# Reshaping a minibinder against alpha-ribazole phosphatase

The binder covers a varied surface on alpha-ribazole phosphatase from Bacteroidota: an aromatic patch, a pocket lined with arginines, and a rim of polar loops. It is a 70-residue helical minibinder, and each mutant below is built on the running best and compared with it. All structures and binding effects here are computed, and only experiments could confirm them.

Target: MEIHLIRHTAVENPENLCYGFAEMPLRENYVEDCKALDLGEEFDLVISSPSERCCLVGDHFKFDYTTDERLREMNFGSWEMKKWSEIPEKEINPWYQDFVNVKVPDGESLLDMEVRVSEFWKELTRRKDVSKVLIVTHGGVIRLIIRQILQFPLENLFHIQIDYGRKVIIRVSEDHVFIKGMNI

Starting binder: MSRARIKEKAEKILESYKDDDGDFKNKILYKIVKPFFPRLGIDFKENPDVLKSEKGLRALADLVFNEIFQ

In silico complex, binder last:
Amino acid sequence: MEIHLIRHTAVENPENLCYGFAEMPLRENYVEDCKALDLGEEFDLVISSPSERCCLVGDHFKFDYTTDERLREMNFGSWEMKKWSEIPEKEINPWYQDFVNVKVPDGESLLDMEVRVSEFWKELTRRKDVSKVLIVTHGGVIRLIIRQILQFPLENLFHIQIDYGRKVIIRVSEDHVFIKGMNI
Amino acid sequence: MSRARIKEKAEKILESYKDDDGDFKNKILYKIVKPFFPRLGIDFKENPDVLKSEKGLRALADLVFNEIFQ
Repeated sequence: MEIHLIRHTAVENPENLCYGFAEMPLRENYVEDCKALDLGEEFDLVISSPSERCCLVGDHFKFDYTTDERLREMNFGSWEMKKWSEIPEKEINPWYQDFVNVKVPDGESLLDMEVRVSEFWKELTRRKDVSKVLIVTHGGVIRLIIRQILQFPLENLFHIQIDYGRKVIIRVSEDHVFIKGMNI
Repeated sequence: MSRARIKEKAEKILESYKDDDGDFKNKILYKIVKPFFPRLGIDFKENPDVLKSEKGLRALADLVFNEIFQ
């Protein structure tokens, strides 16, 4: 199985709002961003995050895709749509100290997010009926999938660079997995 | 596109806090931001202690978390 993981194209966030589950619009010229993507390959299966910013990419290419809730970006709970600078220090300071284990209020921890992403990844990689898969998702999800393969400490996710509109290509065979390309 | 914007935002943060005087007491925030110095346009060799302000480090960390989780 060859799996292409693509990060959605750029969003408009001039106020530096915190968001993950919340809907954020792609930037006005996102169609031109999509045209720059070389997705002329045929895929046996296309799965998208339900988030509009991911679905709009799938819609642009007219893919017959399904959605999976496990492909959503991190749930930032009560912090969603606040400026990062406006999040109470009492809430965010413990999270800065340990963003792996500390749950965002009404949201998830990075460990909680890893559980749902890992379940998706295990279910996908056990399939034998598909050979070429496209996944349209977010920066955090792609990093967690790479972590499933490379087994780095979760706090090291920020060492991985995946730009908007870029992809990771992973090959999975019976007992072998490798990253064929990163940020391409 | 996004690379040029993140460098511009980081430059404004650095300018806003350039006169703050402190130390890197919050080593966790520094550890989060340091790998992103090239993308933020921060030259570690010329400015190894570019921010001594905890508020400045938090603002840069916010840009990093946006980059990771967006």

The binder's fourth helix lies against the target's Trp84, Trp95 and Tyr96, with the C-terminus reaching toward target Arg7 and Arg143. Its second helix runs past target Phe99 and Phe158. Mutations always refer to the binder.

## 1. R58H/E67N

R58H/E67N is expected to reduce affinity. In the starting binder, fourth-helix residues Arg58 and Glu67 form salt bridges with the target's Glu89 and Arg7, respectively. Histidine and asparagine are shorter and largely uncharged, so they may be unable to replace those pairings. The mutant has no reliable pose to check this against, and the starting design stays.

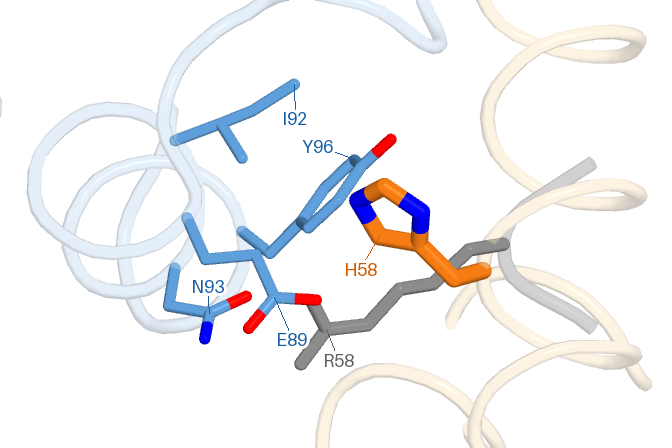
R58H near target Glu89, Ile92, Asn93 and Tyr96, with the old side chain gray, the new one orange and target residues blue. The close-ups each come from a single predicted structure, whose polar contacts are dashed; a bond that most other predictions lack is treated as absent in the text.

## 2. M1D

M1D leaves predicted affinity about the same. The binder's N-terminal methionine rests against target Arg27. Aspartate could in principle pair with that arginine, but it makes no lasting contact, and the mutation is not kept.

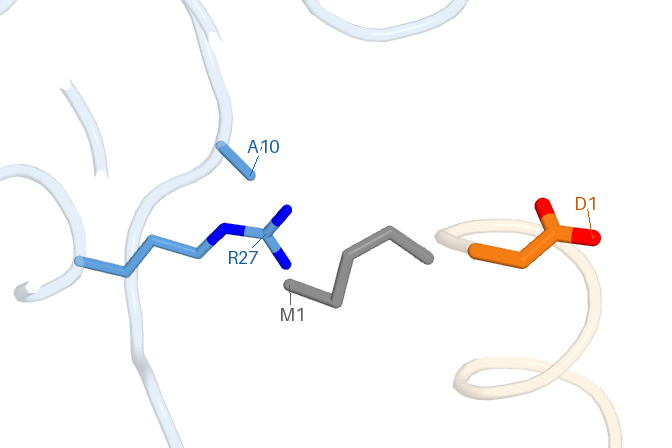
M1D with target Ala10 and Arg27.

## 3. R39E/D62V

Little change in affinity is expected from R39E/D62V. Binder Arg39, in the second helix, forms a salt bridge with target Asp163, whereas glutamate finds no stable partner. In the fourth helix, Val62 gives up aspartate's hydrogen bond to target Tyr96, but still packs against Trp84 and adds Asn16. Either the lost bonds matter little or the new packing offsets them. Neither mutation is kept.

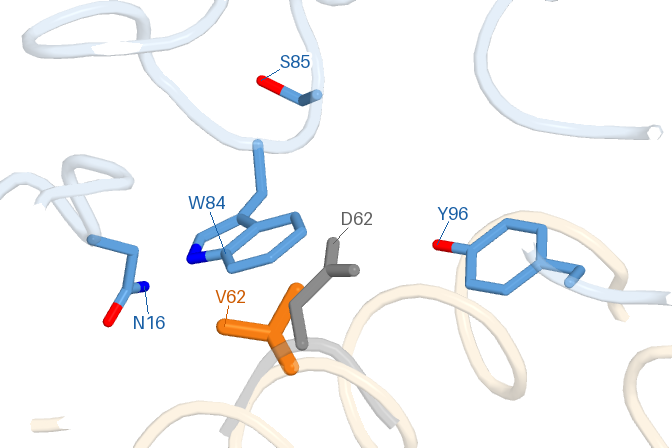
D62V among target Asn16, Trp84, Ser85 and Tyr96.

## 4. E67K/I68Y

E67K/I68Y is expected to reduce affinity and is discarded. Lysine puts a positive charge where binder Glu67 paired with target Arg7. Tyrosine adds a bulky ring where binder Ile68 fitted against target Arg143 and Phe158. Repulsion and crowding are both plausible, but no dependable pose emerges to tell them apart.

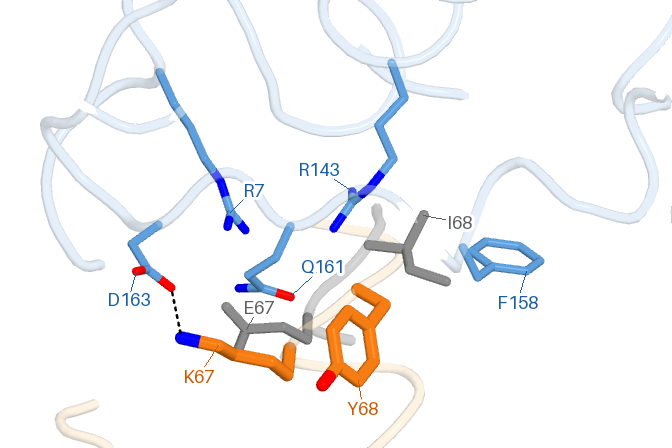
I68Y and E67K near target Arg7, Arg143, Phe158, Gln161 and Asp163.

## 5. M1W/N26T/L29V/R39Q

With M1W/N26T/L29V/R39Q, affinity is expected to fall. Beforehand, the binder's Met1 touches target Arg27, Asn26 grazes Gln97, Leu29 packs against Tyr96, and Arg39 pairs with Asp163. The shorter valine might lose its reach to Tyr96, but the pose is uncertain and no single mutation can be blamed. The starting design remains the running best.

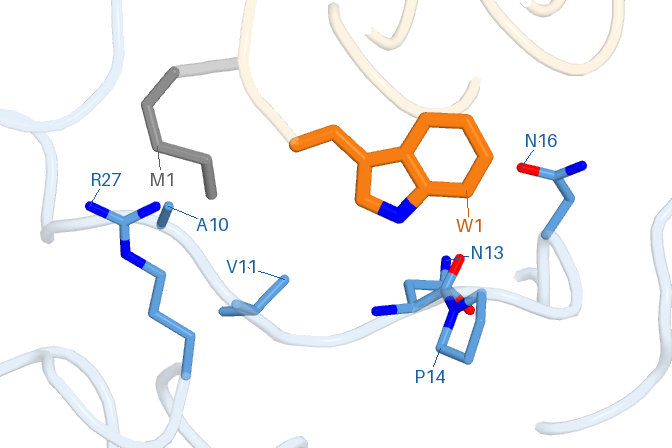
M1W, laid onto the earlier design's pose, with target Ala10, Val11, Asn13, Pro14, Asn16 and Arg27.

## 6. Q70S

Q70S is expected to enhance affinity and becomes the running best. The binder's last residue keeps its backbone hydrogen bonds to the target's Arg7, Glu73 and Gly139. Glutamine also bonded to target Tyr19, while serine packs against that ring and bonds to Arg7 and Tyr164. A short hydroxyl side chain appears to suit this polar pocket better than a long amide.

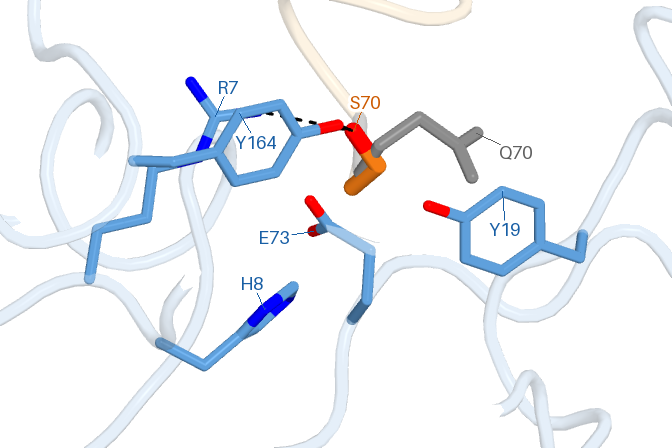
Q70S among target Arg7, His8, Tyr19, Glu73 and Tyr164.

## 7. I32V/R39Q

Enhanced affinity is expected for I32V/R39Q, and both second-helix mutations carry forward. Binder Val32 packs against target Phe99 and Phe158, as isoleucine did. Binder Gln39 keeps arginine's hydrogen bond to target Gln161 with less packing and no charge. Smaller side chains evidently can serve here, though the contacts do not explain the gain.

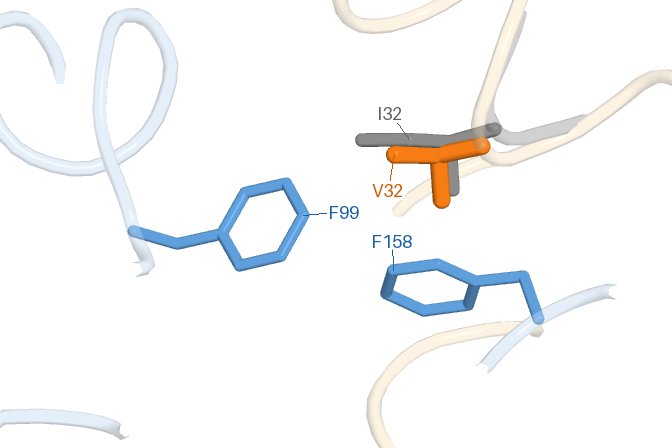
I32V beside target Phe99 and Phe158.

## 8. N26S/I28L/R58K/I68E

N26S/I28L/R58K/I68E is expected to enhance affinity, giving a new running best. Binder Glu68 forms salt bridges with target Arg7 and Arg143 and still packs against Phe158, although the backbone bond to Gly140 is lost. Binder Leu28 stays on target Phe99 and trades Gln97 for Asp98 and Glu155.

Lys58, like arginine, bonds to target Asn93 and lies against Tyr96, while loop position 26 has no steady contact before or after. The new charge pairing is a tempting explanation, but the gain belongs to the whole set.

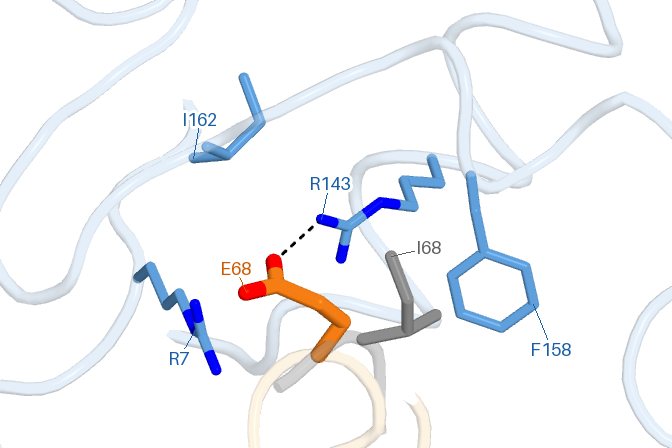
I68E with target Arg7, Arg143, Phe158 and Ile162.

## 9. G22E/D23K

G22E/D23K is expected to reduce affinity, so it is dropped. Neither binder loop position holds a contact with the target in either design. Glycine allows backbone angles that other residues resist, so replacing it may strain the loop. Far away, binder Phe69 loses its packing against target Leu157, but the cause remains unclear.

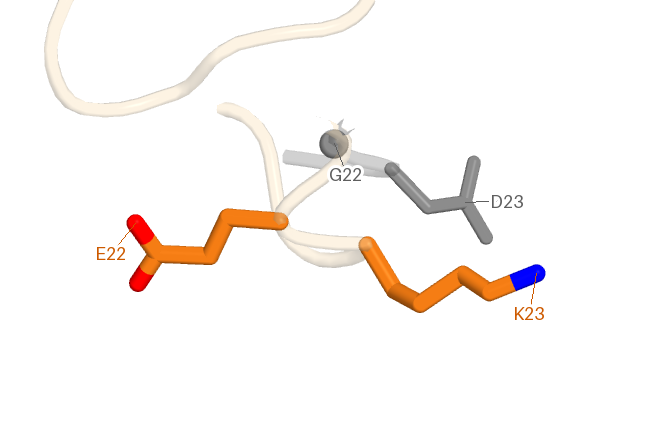
G22E and D23K, with no target residue close enough to be drawn.

## 10. M1T/N66I

The mutant M1T/N66I is expected to enhance affinity and takes over as the running best. Binder Asn66, in the fourth helix, hydrogen-bonded to target Trp84 and packed against it. Isoleucine cannot make that bond, but packs against both Trp84 and Asn16, and a hydrophobic side chain may suit the tryptophan's neighborhood. Thr1 loses methionine's contact with target Tyr164, and its share in the result is unknown.

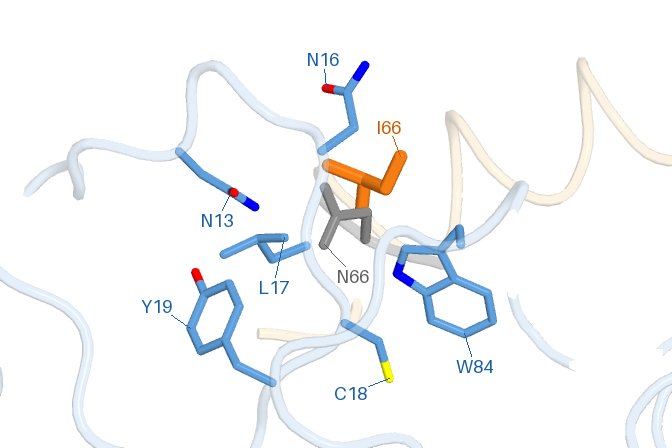
N66I near target Asn13, Asn16, Leu17, Cys18, Tyr19 and Trp84.

## 11. K31R/D62S

K31R/D62S is expected to reduce affinity sharply and is not kept. In the second helix, binder Lys31 made a backbone hydrogen bond to target His159, whereas arginine only brushes Glu155, Asn156 and His159. Binder Ser62 stays against target Trp84 but loses the bond to Tyr96. Mutant 3 lost that same bond with little net effect, so it may not account for this drop on its own.

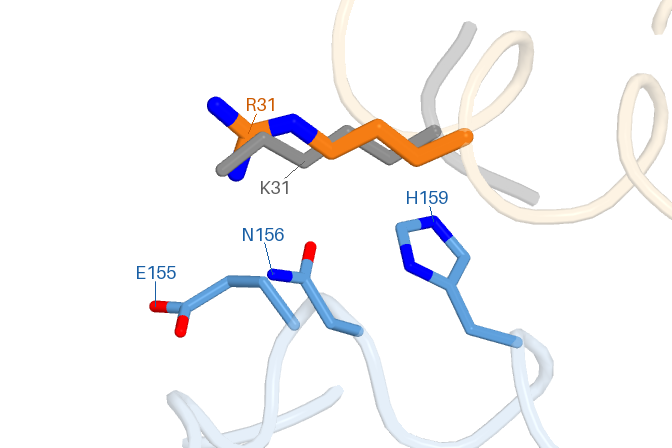
K31R beside target Glu155, Asn156 and His159.

## 12. T1M/P35T

A large reduction in affinity is expected for T1M/P35T. Binder Pro35, in the second helix, packed against target His159, which threonine hardly reaches. Binder Leu28 also leaves target Asp98, Phe99 and Glu155 for Tyr96, suggesting that the helix has shifted. Position 1 has no stable contact either way, and the running best stands.

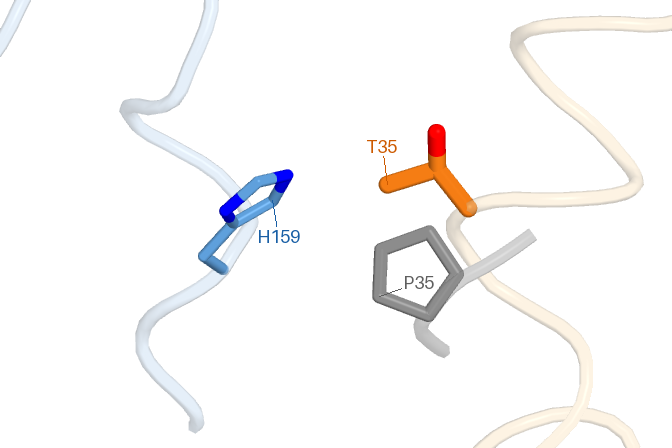
P35T beside target His159.

## 13. I66V/E67Q

I66V/E67Q is expected to reduce affinity substantially and is set aside. Binder Val66 still touches target Asn16 and Trp84, and Gln67 keeps the backbone bond to target Arg7. Elsewhere, binder Lys31 loses its bond to target His159 and Val64 leaves Phe158. Less hydrophobic bulk at 66 or the missing negative charge near Arg7 could matter, but the contacts say little about why the drop is so large.

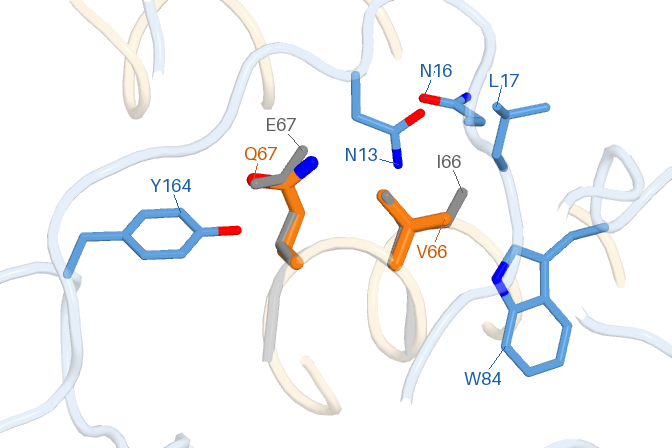
I66V and E67Q with target Asn13, Asn16, Leu17, Trp84 and Tyr164.

## 14. E68I

E68I is expected to leave affinity essentially unchanged, so Glu68 stays in the running best. Isoleucine gives up the salt bridge to target Arg143 but packs against it and Phe158, and regains the backbone bond to Gly140. Charge pairing and packing seem to be an even trade here, which cautions against crediting glutamate alone for mutant 8.

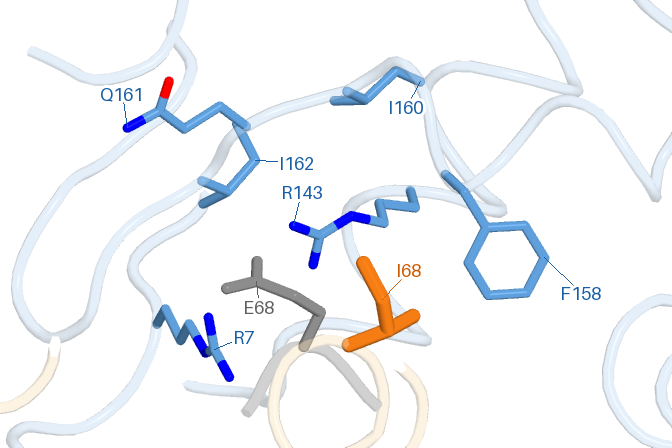
E68I among target Arg7, Arg143, Phe158, Ile160, Gln161 and Ile162.

## 15. P35T/E68I

P35T/E68I is expected to enhance affinity, and both mutations are kept. Binder Ile68 again replaces the salt bridge with packing and a backbone bond to target Gly140. Thr35 packs against target Phe158 as well as proline's partner His159, and binder Lys31 trades its His159 bond for one to Asn156.

Since E68I alone was neutral, threonine appears to supply the gain in this setting. Mutant 12 carried it alongside Met1 and Glu68 and fared far worse, so its value seems to depend on the rest of the binder.

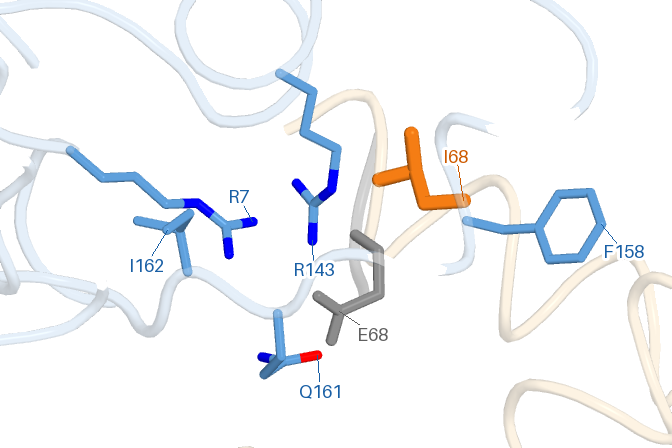
E68I with target Arg7, Arg143, Phe158, Gln161 and Ile162.

## What this target wants from a binder

Mutant 15 is the best design overall, with a confidently modelled interface and much stronger predicted binding than the start. It carries M1T/N26S/I28L/I32V/P35T/R39Q/R58K/N66I/Q70S.

Final binder: TSRARIKEKAEKILESYKDDDGDFKSKLLYKVVKTFFPQLGIDFKENPDVLKSEKGLKALADLVFIEIFS

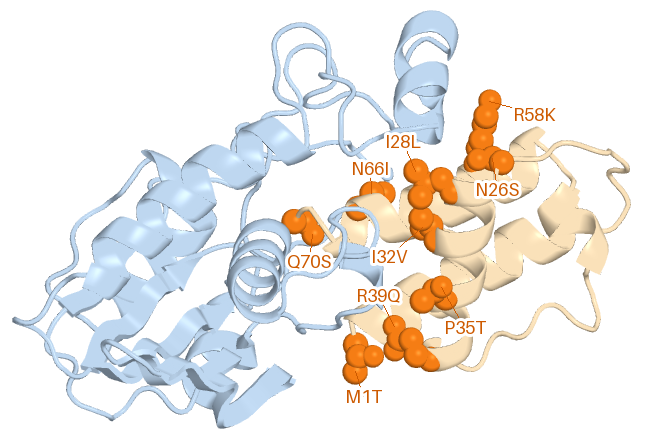
The final complex, with the target pale blue, the binder pale orange and side chains that differ from the start as orange spheres.

The predictions favor an interface carried by the binder's fourth helix and tail. Phe65 covers the target's Trp84, Trp95, Tyr96 and Phe99, and Phe69 packs against Met74, Phe76 and Leu110, though neither phenylalanine was varied. Around them, the favored binder has a long positive side chain at 58, aspartate at 62, hydrophobic isoleucine at 66 and glutamate at 67 facing target Arg7. Position 68 accepts isoleucine or glutamate, with isoleucine favored alongside Thr35. The clearest single preference is a small hydroxyl side chain at 70.

On the second helix, the predictions favor leucines at 28 and 29 against target Phe99 and Tyr96, with Lys31 and compact Val32 and Thr35 around Phe158. Position 39 can do without a positive charge.

They disfavor removing the charge at 67, since every mutant that did so fared worse, though always with a second mutation. They also argue against pairing Tyr68 with Lys67, pairing Arg31 with Ser62, and replacing the loop's Gly22 and Asp23 together, even though that loop has no steady contact with the target.